User: The target is a metallophosphoesterase from Annadreamyvirus.

Target sequence: MARFFTSDTHFGHERIISLCNRPFSSVGEMNEVMIERWNTVVKPDDVVIHLGDVALGKIAETLPLIGRLNGYKVLVPGNHDRVFSGEKPRIRERFTPEYLKVFQKIQKETVWVSKDDKPYALASHFPYSGDSTGIDRHADKRPLDNGLPLIHGHVHDSWKHNGRMFNVGVDVNNFFPVSEDEIVDWISGL

Starting minibinder: RALELYRELSPEDQAWVRRIVEAIVGPEWREALGSPNPSDEQFIEYIGAEELERIVAFRARNR

Backbone model:
């Protein structure tokens, strides 16, 4: 059993292709390539921690695509997920069952990441800092910096590494989930 | 009740359940149990029968 991390897949989100210069000619191609790459490295008994912004567009059509992905899938919600704490309570309640059809677990928005019973990182959709140039609309949702490395998403193609922060977003990881081994190896060089 | 379900699993499935729980549960459950090294039985009782049933059902569907 292996553990993988990813974020910002934006399944079904046509606009993300132009916004992030994704190398796909259509949203259909993007979806199929991301599913293929995920299933190439993630086995059915593996674990994937998805750090949010899973699927956009018409959620009734795009969220079910997650059901095609291998692994025990855990969601750490991002700001575009309908289960995000910033979303209206009625919307969160409506969509929680739909997310649980394709995710085995919905986690808190900041979680400890442990190996051999030792916490070695935090994981969150948001970075500690460095992604805002104006009013920080996410200040109350950011993980509190406790000195640990941070596994995160949200910033798309802005960086792969930044200080103690590791971006697992698909835009800087060739649209593959990132293995825990890669992250641990990176941490060892800090 | 969770322990009865767990003890009826094969040794392979018990090992898989432990790895899943470790992969998805943060350190706060160890703090709640007041032990840095709780037994398998202690953490199975902590996660409860509902969570254990979901984990076991997932493995059965993906064999």
């Amino acid at each position: 059993m292996a553990r993988f991390f990813t974020s910002d897949t934006h399944f079904g989100h046509e606009r993300i292709i132009s916004l992030c210069n994704r190398p796909f000619s259509s949203v259909g191609e993007m979806n199929e390539v991301m599913i293929e790459r995920w299933n190439t490295v993630v086995k059915p008994d593996d674990v994937v921690i998805h750090l949010g912004d899973v699927a956009l567009g018409k959620i009734a059509e795009t969220l079910p695509l997650i059901g095609r992905l291998n692994g025990y899938k855990v969601l750490v919600p991002g700001n575009h997920d309908r289960v995000f704490s910033g979303e209206k309570p009625r919307i969160r309640e409506r969509f929680t069952p739909e997310y649980l059809k394709v995710f085995q677990k919905i986690q808190k928005e900041t979680v400890w990441v442990s190996k051999d019973d030792k916490p070695y990182a935090l994981a969150s959709h948001f970075p500690y800092s460095g992604d805002s140039t104006g009013i920080d609309r996410h200040a109350d949702k950011r993980p509190l910096d406790n000195g640990l490395p941070l596994i995160h998403g949200h910033v798309h193609d802005s960086w792969k590494h930044n200080g103690r922060m590791f971006n697992v977003g698909v835009d800087v990881n060739n649209f593959f989930p990132v293995s825990e081994d890669e992250i641990v190896d990176w941490i060892s060089g800090l | 009740r969770a322990l009865e379900l767990y003890r009826e699993l094969s040794p392979e499935d018990q090992a898989w359940v432990r790895r899943i729980v470790e992969a998805i549960v943060g350190p706060e459950w160890r703090e709640a149990l007041g032990s840095p090294n709780p037994s398998d039985e202690q953490f199975i009782e902590y996660i409860g029968a509902e969570e254990l049933e979901r984990i076991v059902a997932f493995r059965a569907r993906n064999r």

All structures and binding outcomes discussed here come from computation, not measurement.

Binder Asn62, in helix 5, rests against the target's Pro44. Is Asn62Leu predicted to retain, exceed or fall short of the starting binding?

Reply: Exceed it. Leu62 reaches the target's Asp45 as well as Pro44, and a nonpolar side chain probably suits the proline ring better than an amide. Elsewhere, binder Trp16 meets target Met1, while binder Ile24 loses a backbone hydrogen bond to Gln107. This design becomes the parent sequence.

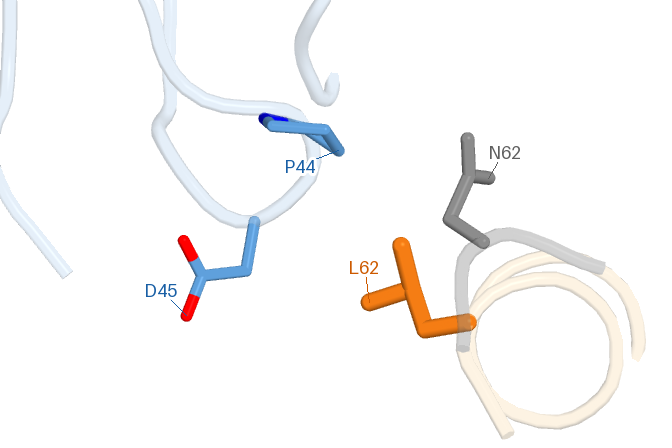
Asn62Leu beside Pro44 and Asp45, with the old side chain gray, the new one orange and target residues blue. Throughout, dashed lines are the polar contacts of just the one model drawn; some don't hold up in repeat predictions, and the text doesn't count them.

User: In helix 2, Ile20 contacts the target's Met1 and Tyr72, Ile24 its Tyr72, Val74, Lys105 and Gln107, and Val25 its Ile49 and Val111. Would Ile20Leu, Ile24Tyr and Val25Arg help or hurt the modelled interaction?

Reply: Neither, really. Leu20 and Tyr24 keep much the same partners, with a backbone hydrogen bond from Tyr24 to Gln107. Arg25 trades nonpolar contacts for a spot near the like-charged Lys105, and binder Arg19 leaves Met1. Gains and losses may cancel. The parent sequence stays.

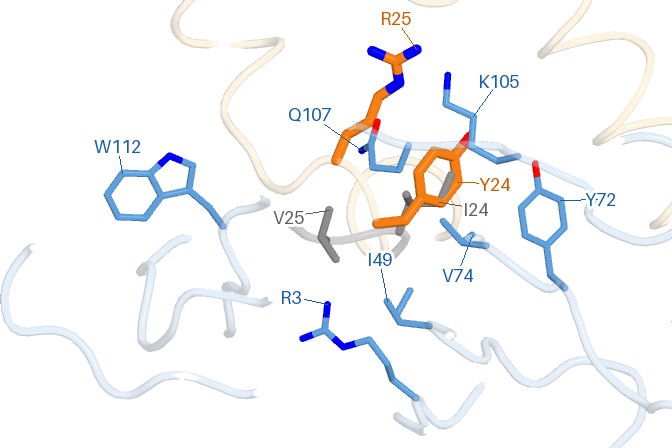
Ile24Tyr and Val25Arg with target residues including Ile49, Tyr72, Val74 and Lys105.

User: Ala23 touches the target's Val47 and makes a backbone hydrogen bond to its Arg3. Val25 lies against Ile49 and Val111, and Pro27, in helix 3, grazes Ser114 and Asp117. Predict the consequence of Ala23Arg, Val25His and Pro27Phe for target engagement.

Reply: Probably stronger engagement. Arg23 keeps alanine's contacts and also lies along target Met1, hydrogen-bonding to its backbone. Phe27 settles against Trp112, Asp117 and Pro119, His25 only brushes Lys105, and binder Ile24 regains its bond to Gln107. The longer reach at 23 and 27 plausibly helps, though no swap can be credited alone. All three enter the parent sequence.

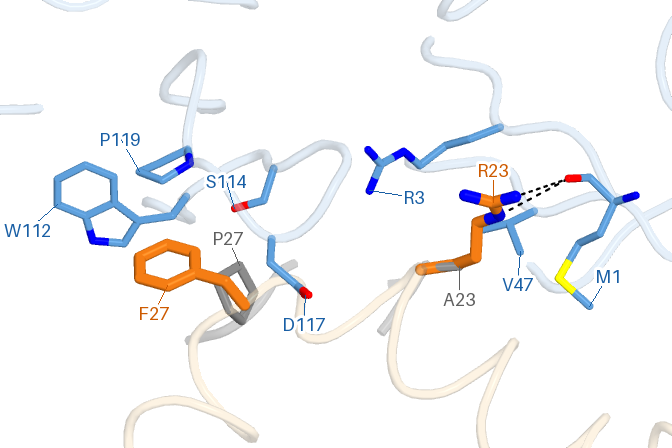
Ala23Arg and Pro27Phe with target residues including Met1, Val47, Trp112 and Pro119.

User: Glu51, in helix 5, forms a salt bridge with the target's Lys105. Is predicted binding worse or better with Glu51Gln?

Reply: Worse. Glutamine still touches Lys105 but cannot form the salt bridge. Since the two side chains are similar in size, the negative charge is probably what matters. Glu51 stays.

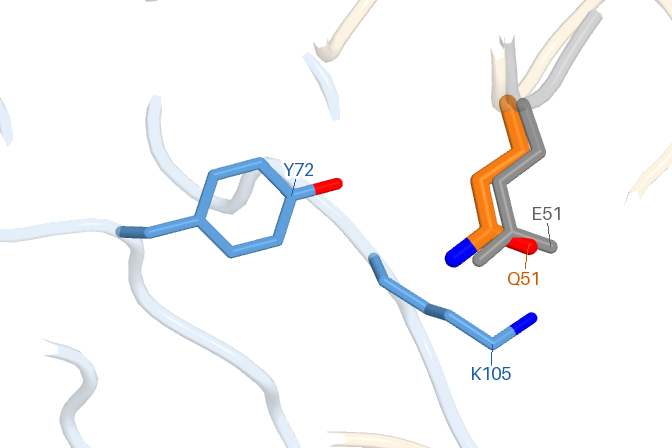
Glu51Gln near the target's Tyr72 and Lys105.

User: Ile24 sits against the target's Tyr72, Val74 and Lys105, with a backbone hydrogen bond to Gln107. Hypothetically, would Ile24Pro make this binder worse or better?

Reply: Much worse, by prediction. Pro24 keeps Val74 and the Gln107 bond but loses Tyr72 and Lys105. Proline covers less surface and may distort helix 2. Binder Phe27 also leaves Trp112, and Arg23 nears the target's like-charged Arg3. New links from binder Glu28 to Lys108 and binder Arg54 to the Gln104 backbone do not compensate, so Ile24 stays.

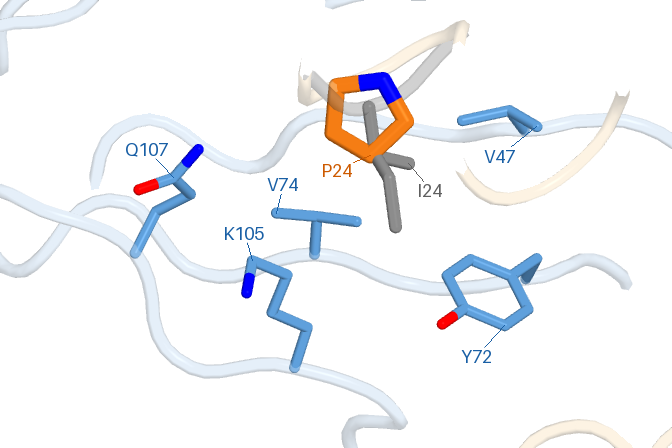
Ile24Pro with the target's Val47, Tyr72, Val74, Lys105 and Gln107.

User: Arg19 touches target Met1, Arg30 in helix 3 forms a salt bridge with Asp117, and Leu62 contacts Pro44 and Asp45. Does a design with Arg19His, Arg30Phe and Leu62Ile retain, exceed or fall short of the parent's computed binding?

Reply: It falls short. His19 and Ile62 keep their partners, but Phe30 finds no lasting hold on the target. Binder Arg23 loses its hydrogen bond to Met1 and Phe27 leaves Asp117, although Glu28 pairs with Lys108. The missing Asp117 salt bridge is a plausible cause, but it isn't isolated. None of these swaps is kept.

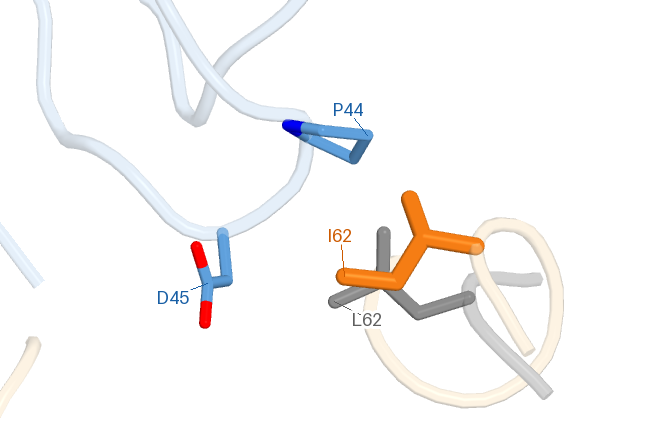
Leu62Ile beside the target's Pro44 and Asp45.

User: Again, Arg19 touches target Met1, and Leu62 touches Pro44 and Asp45. Would Arg19Lys with Leu62Val be expected to help or hurt?

Reply: Hurt. Lys19 still meets Met1, but Val62 reaches only Pro44. Valine may be too short to span both loop residues, though this design alone cannot separate the swaps. The parent sequence is unchanged.

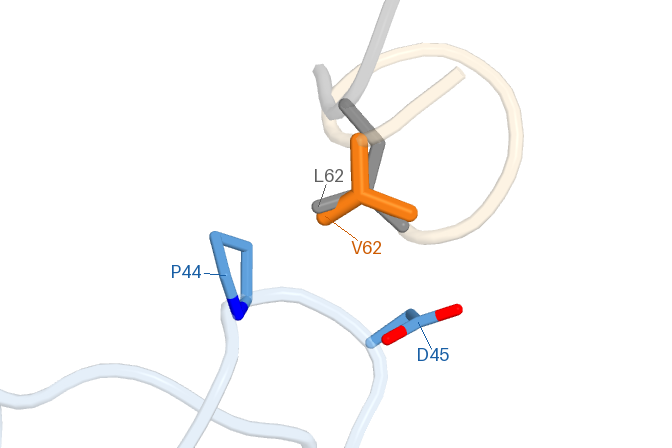
Leu62Val with the target's Pro44 and Asp45.

User: Arg19 lies against target Met1, Glu22 sits near the like-charged Asp117, and Arg30 pairs with that aspartate. What do you predict for engagement with Arg19Ser, Glu22Leu and Arg30Asp?

Reply: Probably much weaker engagement. Ser19 hardly reaches Met1, while Leu22 and Asp30 only skim Asp117. Binder Phe27 loses Asp117 too, though Glu28 pairs with Lys108. Any relief from removing Glu22 is probably outweighed by replacing the salt bridge with another acid and shortening residue 19. These swaps are dropped.

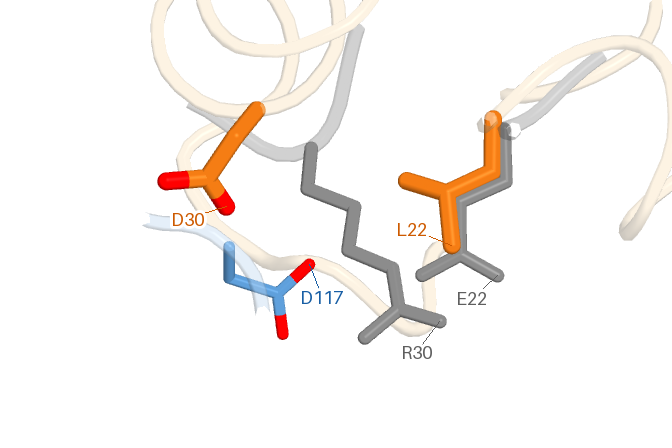
Arg30Asp and Glu22Leu near the target's Asp117.

User: Take Arg19Lys alone, where the arginine contacts target Met1. Is modelled binding worse or better?

Reply: Neither; it is about the same. Lysine's long chain meets Met1 as arginine's does, and binder Arg54 gains a hydrogen bond to the Gln104 backbone. This points to Leu62Val as the likely cost in the earlier pair. The parent sequence keeps Arg19.

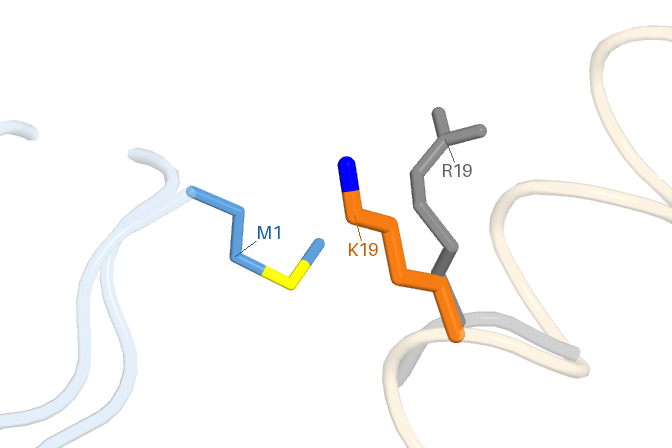
Arg19Lys beside the target's Met1.

User: Glu28 rests on the target's Trp112, Glu51 pairs with Lys105, and Phe58 covers Gly71, Tyr72 and Gln104. Hypothetically, would Glu28Asp, Glu51Lys and Phe58Gln make the binder worse or better?

Reply: Far worse in the prediction, with no reliable placement on the target and thus no new contacts to read. Lys51 would put a positive charge by Lys105, and Gln58 would remove an aromatic ring from Tyr72. Either could contribute, as could the shorter Asp28. The parent sequence stands.

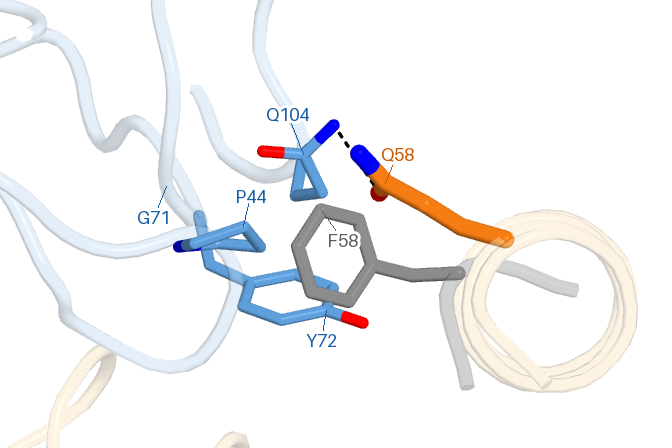
Phe58Gln with the target's Pro44, Gly71, Tyr72 and Gln104.

User: Trp16, in helix 2, contacts target Met1, and Phe27 contacts Trp112, Asp117 and Pro119. Should Trp16Phe with Phe27His retain, exceed or fall short of the parent's predicted binding?

Reply: Exceed it, by a wide margin. Phe16 keeps Met1. His27 keeps phenylalanine's partners and adds a hydrogen bond to target Ser114, while binder Ile24 loses its bond to Gln107. A ring that also hydrogen-bonds seems well suited to this partly polar patch, though Phe16 may share the credit. Both join the parent sequence.

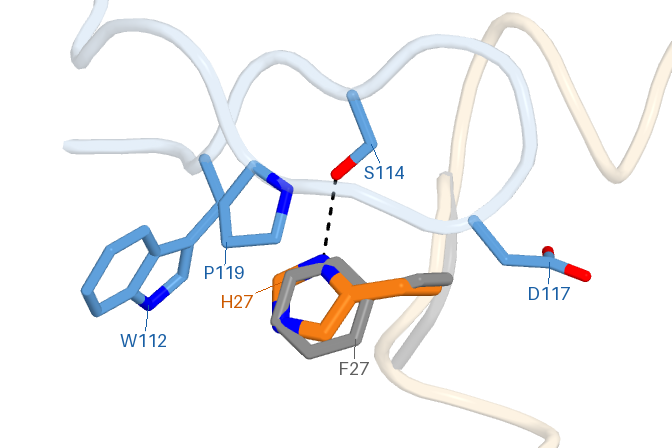
Phe27His among the target's Trp112, Ser114, Asp117 and Pro119.

User: Phe16 now touches target Met1, and Glu28 touches Trp112. Would Phe16Leu and Glu28Asp help or hurt the computed interaction?

Reply: Hurt, and badly. Leu16 scarcely reaches Met1. Asp28 keeps Trp112 and gains a salt bridge to Lys108, and binder Phe58 picks up Asp45, but His27 loses Asp117 and its bond to Ser114. Weakened contacts at 16 and 27 may explain the drop, without showing which swap is responsible. Neither is kept.

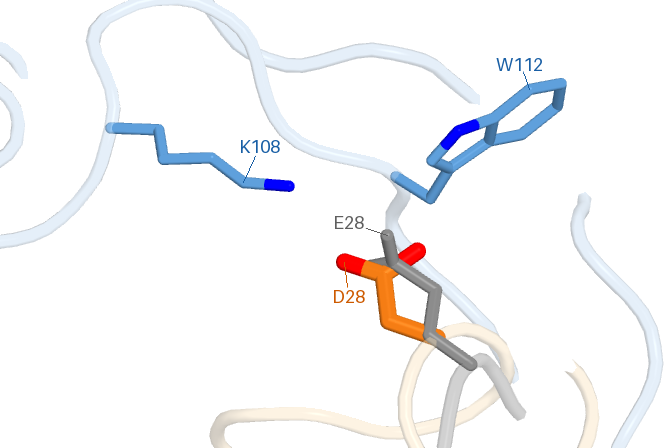
Glu28Asp near the target's Lys108 and Trp112.

User: His27 contacts the target's Trp112, Ser114, Asp117 and Pro119, hydrogen-bonding to the serine. Predict the effect of His27Leu on engagement.

Reply: Probably weaker engagement. Leu27 holds only Asp117. It has neither a flat ring nor a polar side-chain atom, so hydrophobic bulk alone appears insufficient here. His27 stays.

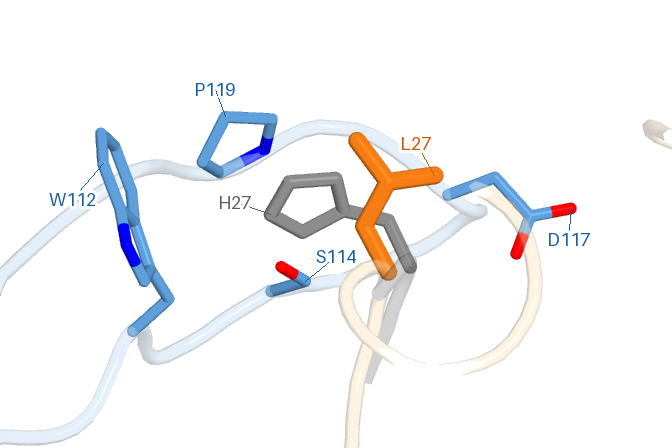
His27Leu with the target's Trp112, Ser114, Asp117 and Pro119.

User: Glu28 lies against the target's Trp112. Is binding expected to be worse or better with Glu28Ile?

Reply: Neither; essentially unchanged. Isoleucine meets Trp112 too, suggesting that this contact relies on the side chain's carbon atoms and needs no charge. The parent sequence keeps Glu28.

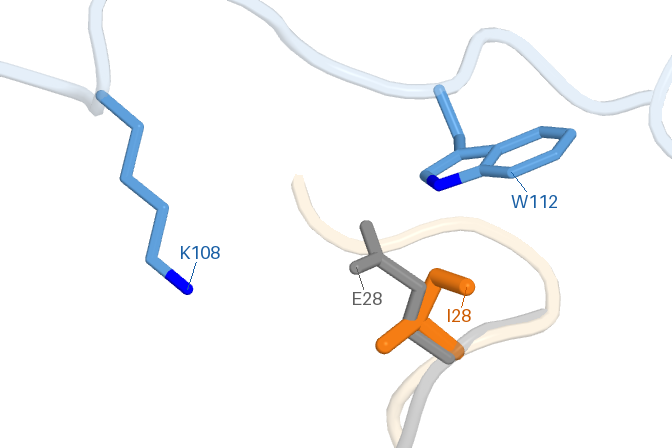
Glu28Ile beside the target's Lys108 and Trp112.

User: Ile20 contacts the target's Met1 and Tyr72, while Gly26, in the loop after helix 2, grazes Ser114 and Asp117. Hypothetically, would Ile20Lys and Gly26Phe make the binder worse or better?

Reply: Far worse is the prediction, and the bound arrangement becomes uncertain. Lysine would bring a charge into a nonpolar contact, and phenylalanine could strain a turn that needs glycine's flexibility. With no trustworthy contacts, both explanations are tentative. The swaps are discarded.

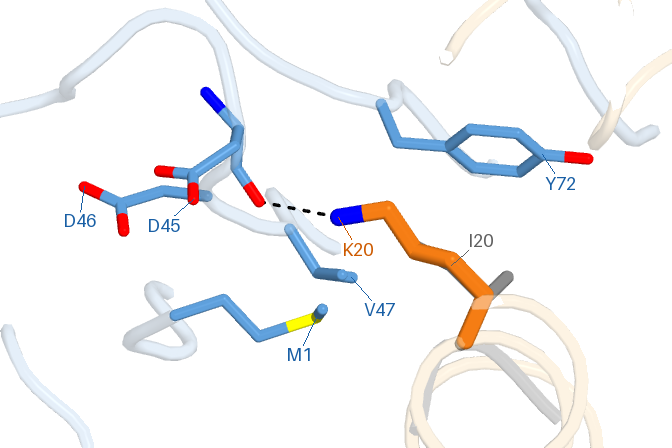
Ile20Lys with target residues including Met1, Val47 and Tyr72.

User: Phe16 and Arg19 both touch target Met1, and Glu51 pairs with Lys105. Would a design with Phe16Leu, Arg19Tyr and Glu51Asp retain, exceed or fall short of the parent's modelled binding?

Reply: It falls far short, and no dependable complex emerges. Aspartate keeps the charge but may be too short for Lys105, while the other swaps could disturb the fit around Met1. The causes cannot be separated, and the parent sequence stays.

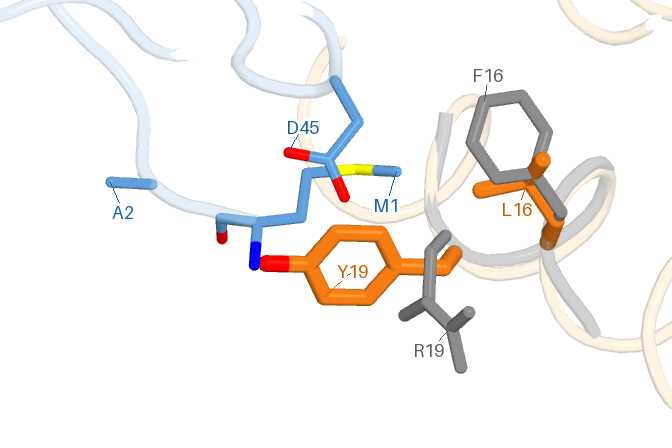
Arg19Tyr and Phe16Leu laid onto the parent's pose, near the target's Met1, Ala2 and Asp45.

User: Phe16 touches target Met1, and His27 sits among Trp112, Ser114, Asp117 and Pro119. Would restoring the starting residues with Phe16Trp and His27Pro help or hurt predicted binding?

Reply: Hurt, greatly. Trp16 touches Met1 and Asp45, but Pro27 keeps only Trp112 and Pro119. Binder Ile24 regains its Gln107 bond yet leaves Tyr72, Glu28 leaves Trp112, and Arg30 loses its close fit against Asp117. Losing histidine's hydrogen bond probably contributes, consistent with His27Leu, though Trp16 may also matter. Neither swap is kept.

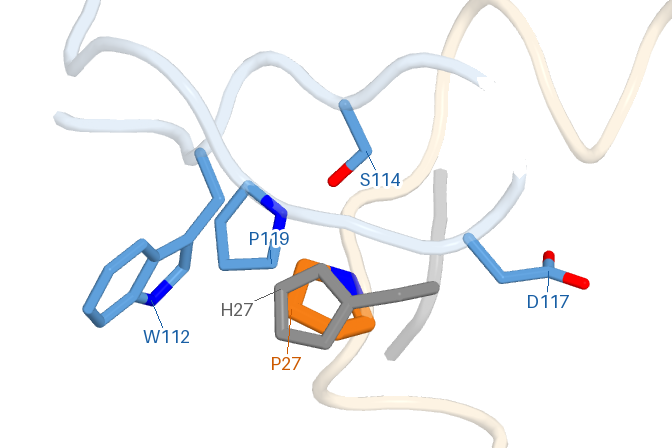
His27Pro with the target's Trp112, Ser114, Asp117 and Pro119.

User: Which design is best overall, and what does this target want from a binder?

Reply: The best carries Trp16Phe, Ala23Arg, Val25His, Pro27His and Asn62Leu. It is predicted to bind far better than the start, with a confidently modelled interface.

Final sequence: RALELYRELSPEDQAFVRRIVERIHGHEWREALGSPNPSDEQFIEYIGAEELERIVAFRARLR

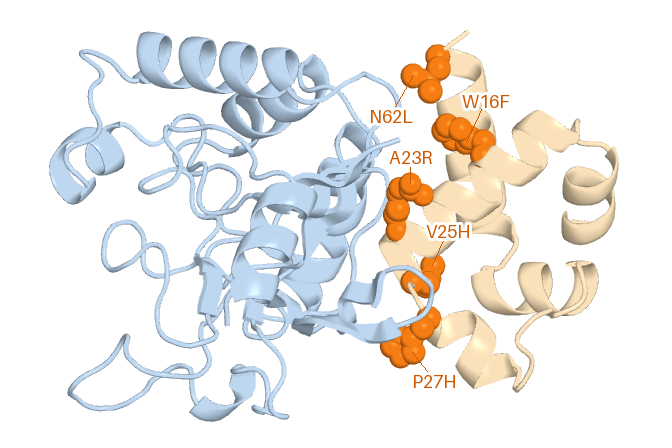
The whole final complex, with the target pale blue, the binder pale orange and side chains that differ from the start as orange spheres.

In helix 2, the predictions favor substantial nonpolar side chains at 20 and 24, covering the target's Met1, Tyr72 and Val74. Phe16, a long arginine or lysine at 19, and Arg23 also gather around Met1, although the separate benefits of Phe16 and Arg23 are untested.

In helix 3, they favor histidine at 27, whose ring meets target Trp112 and Pro119 while hydrogen-bonding to Ser114, and a positive Arg30 opposite Asp117. Position 28 accepts glutamate or isoleucine against Trp112.

In helix 5, they favor negative Glu51 opposite target Lys105, and leucine at 62 across Pro44 and Asp45. Binder Ile55 and Phe58 add nonpolar cover over Tyr72, and Arg54 hydrogen-bonds to the backbone of target Leu100.

The clearest swaps to avoid are proline at 24, leucine at 27 and glutamine at 51, followed by valine at 62. On evidence from combined swaps only, the predictions also disfavor leucine at 16, lysine at 20, a bulky residue at 26, aspartate at 28, and giving up Arg30 or Phe58.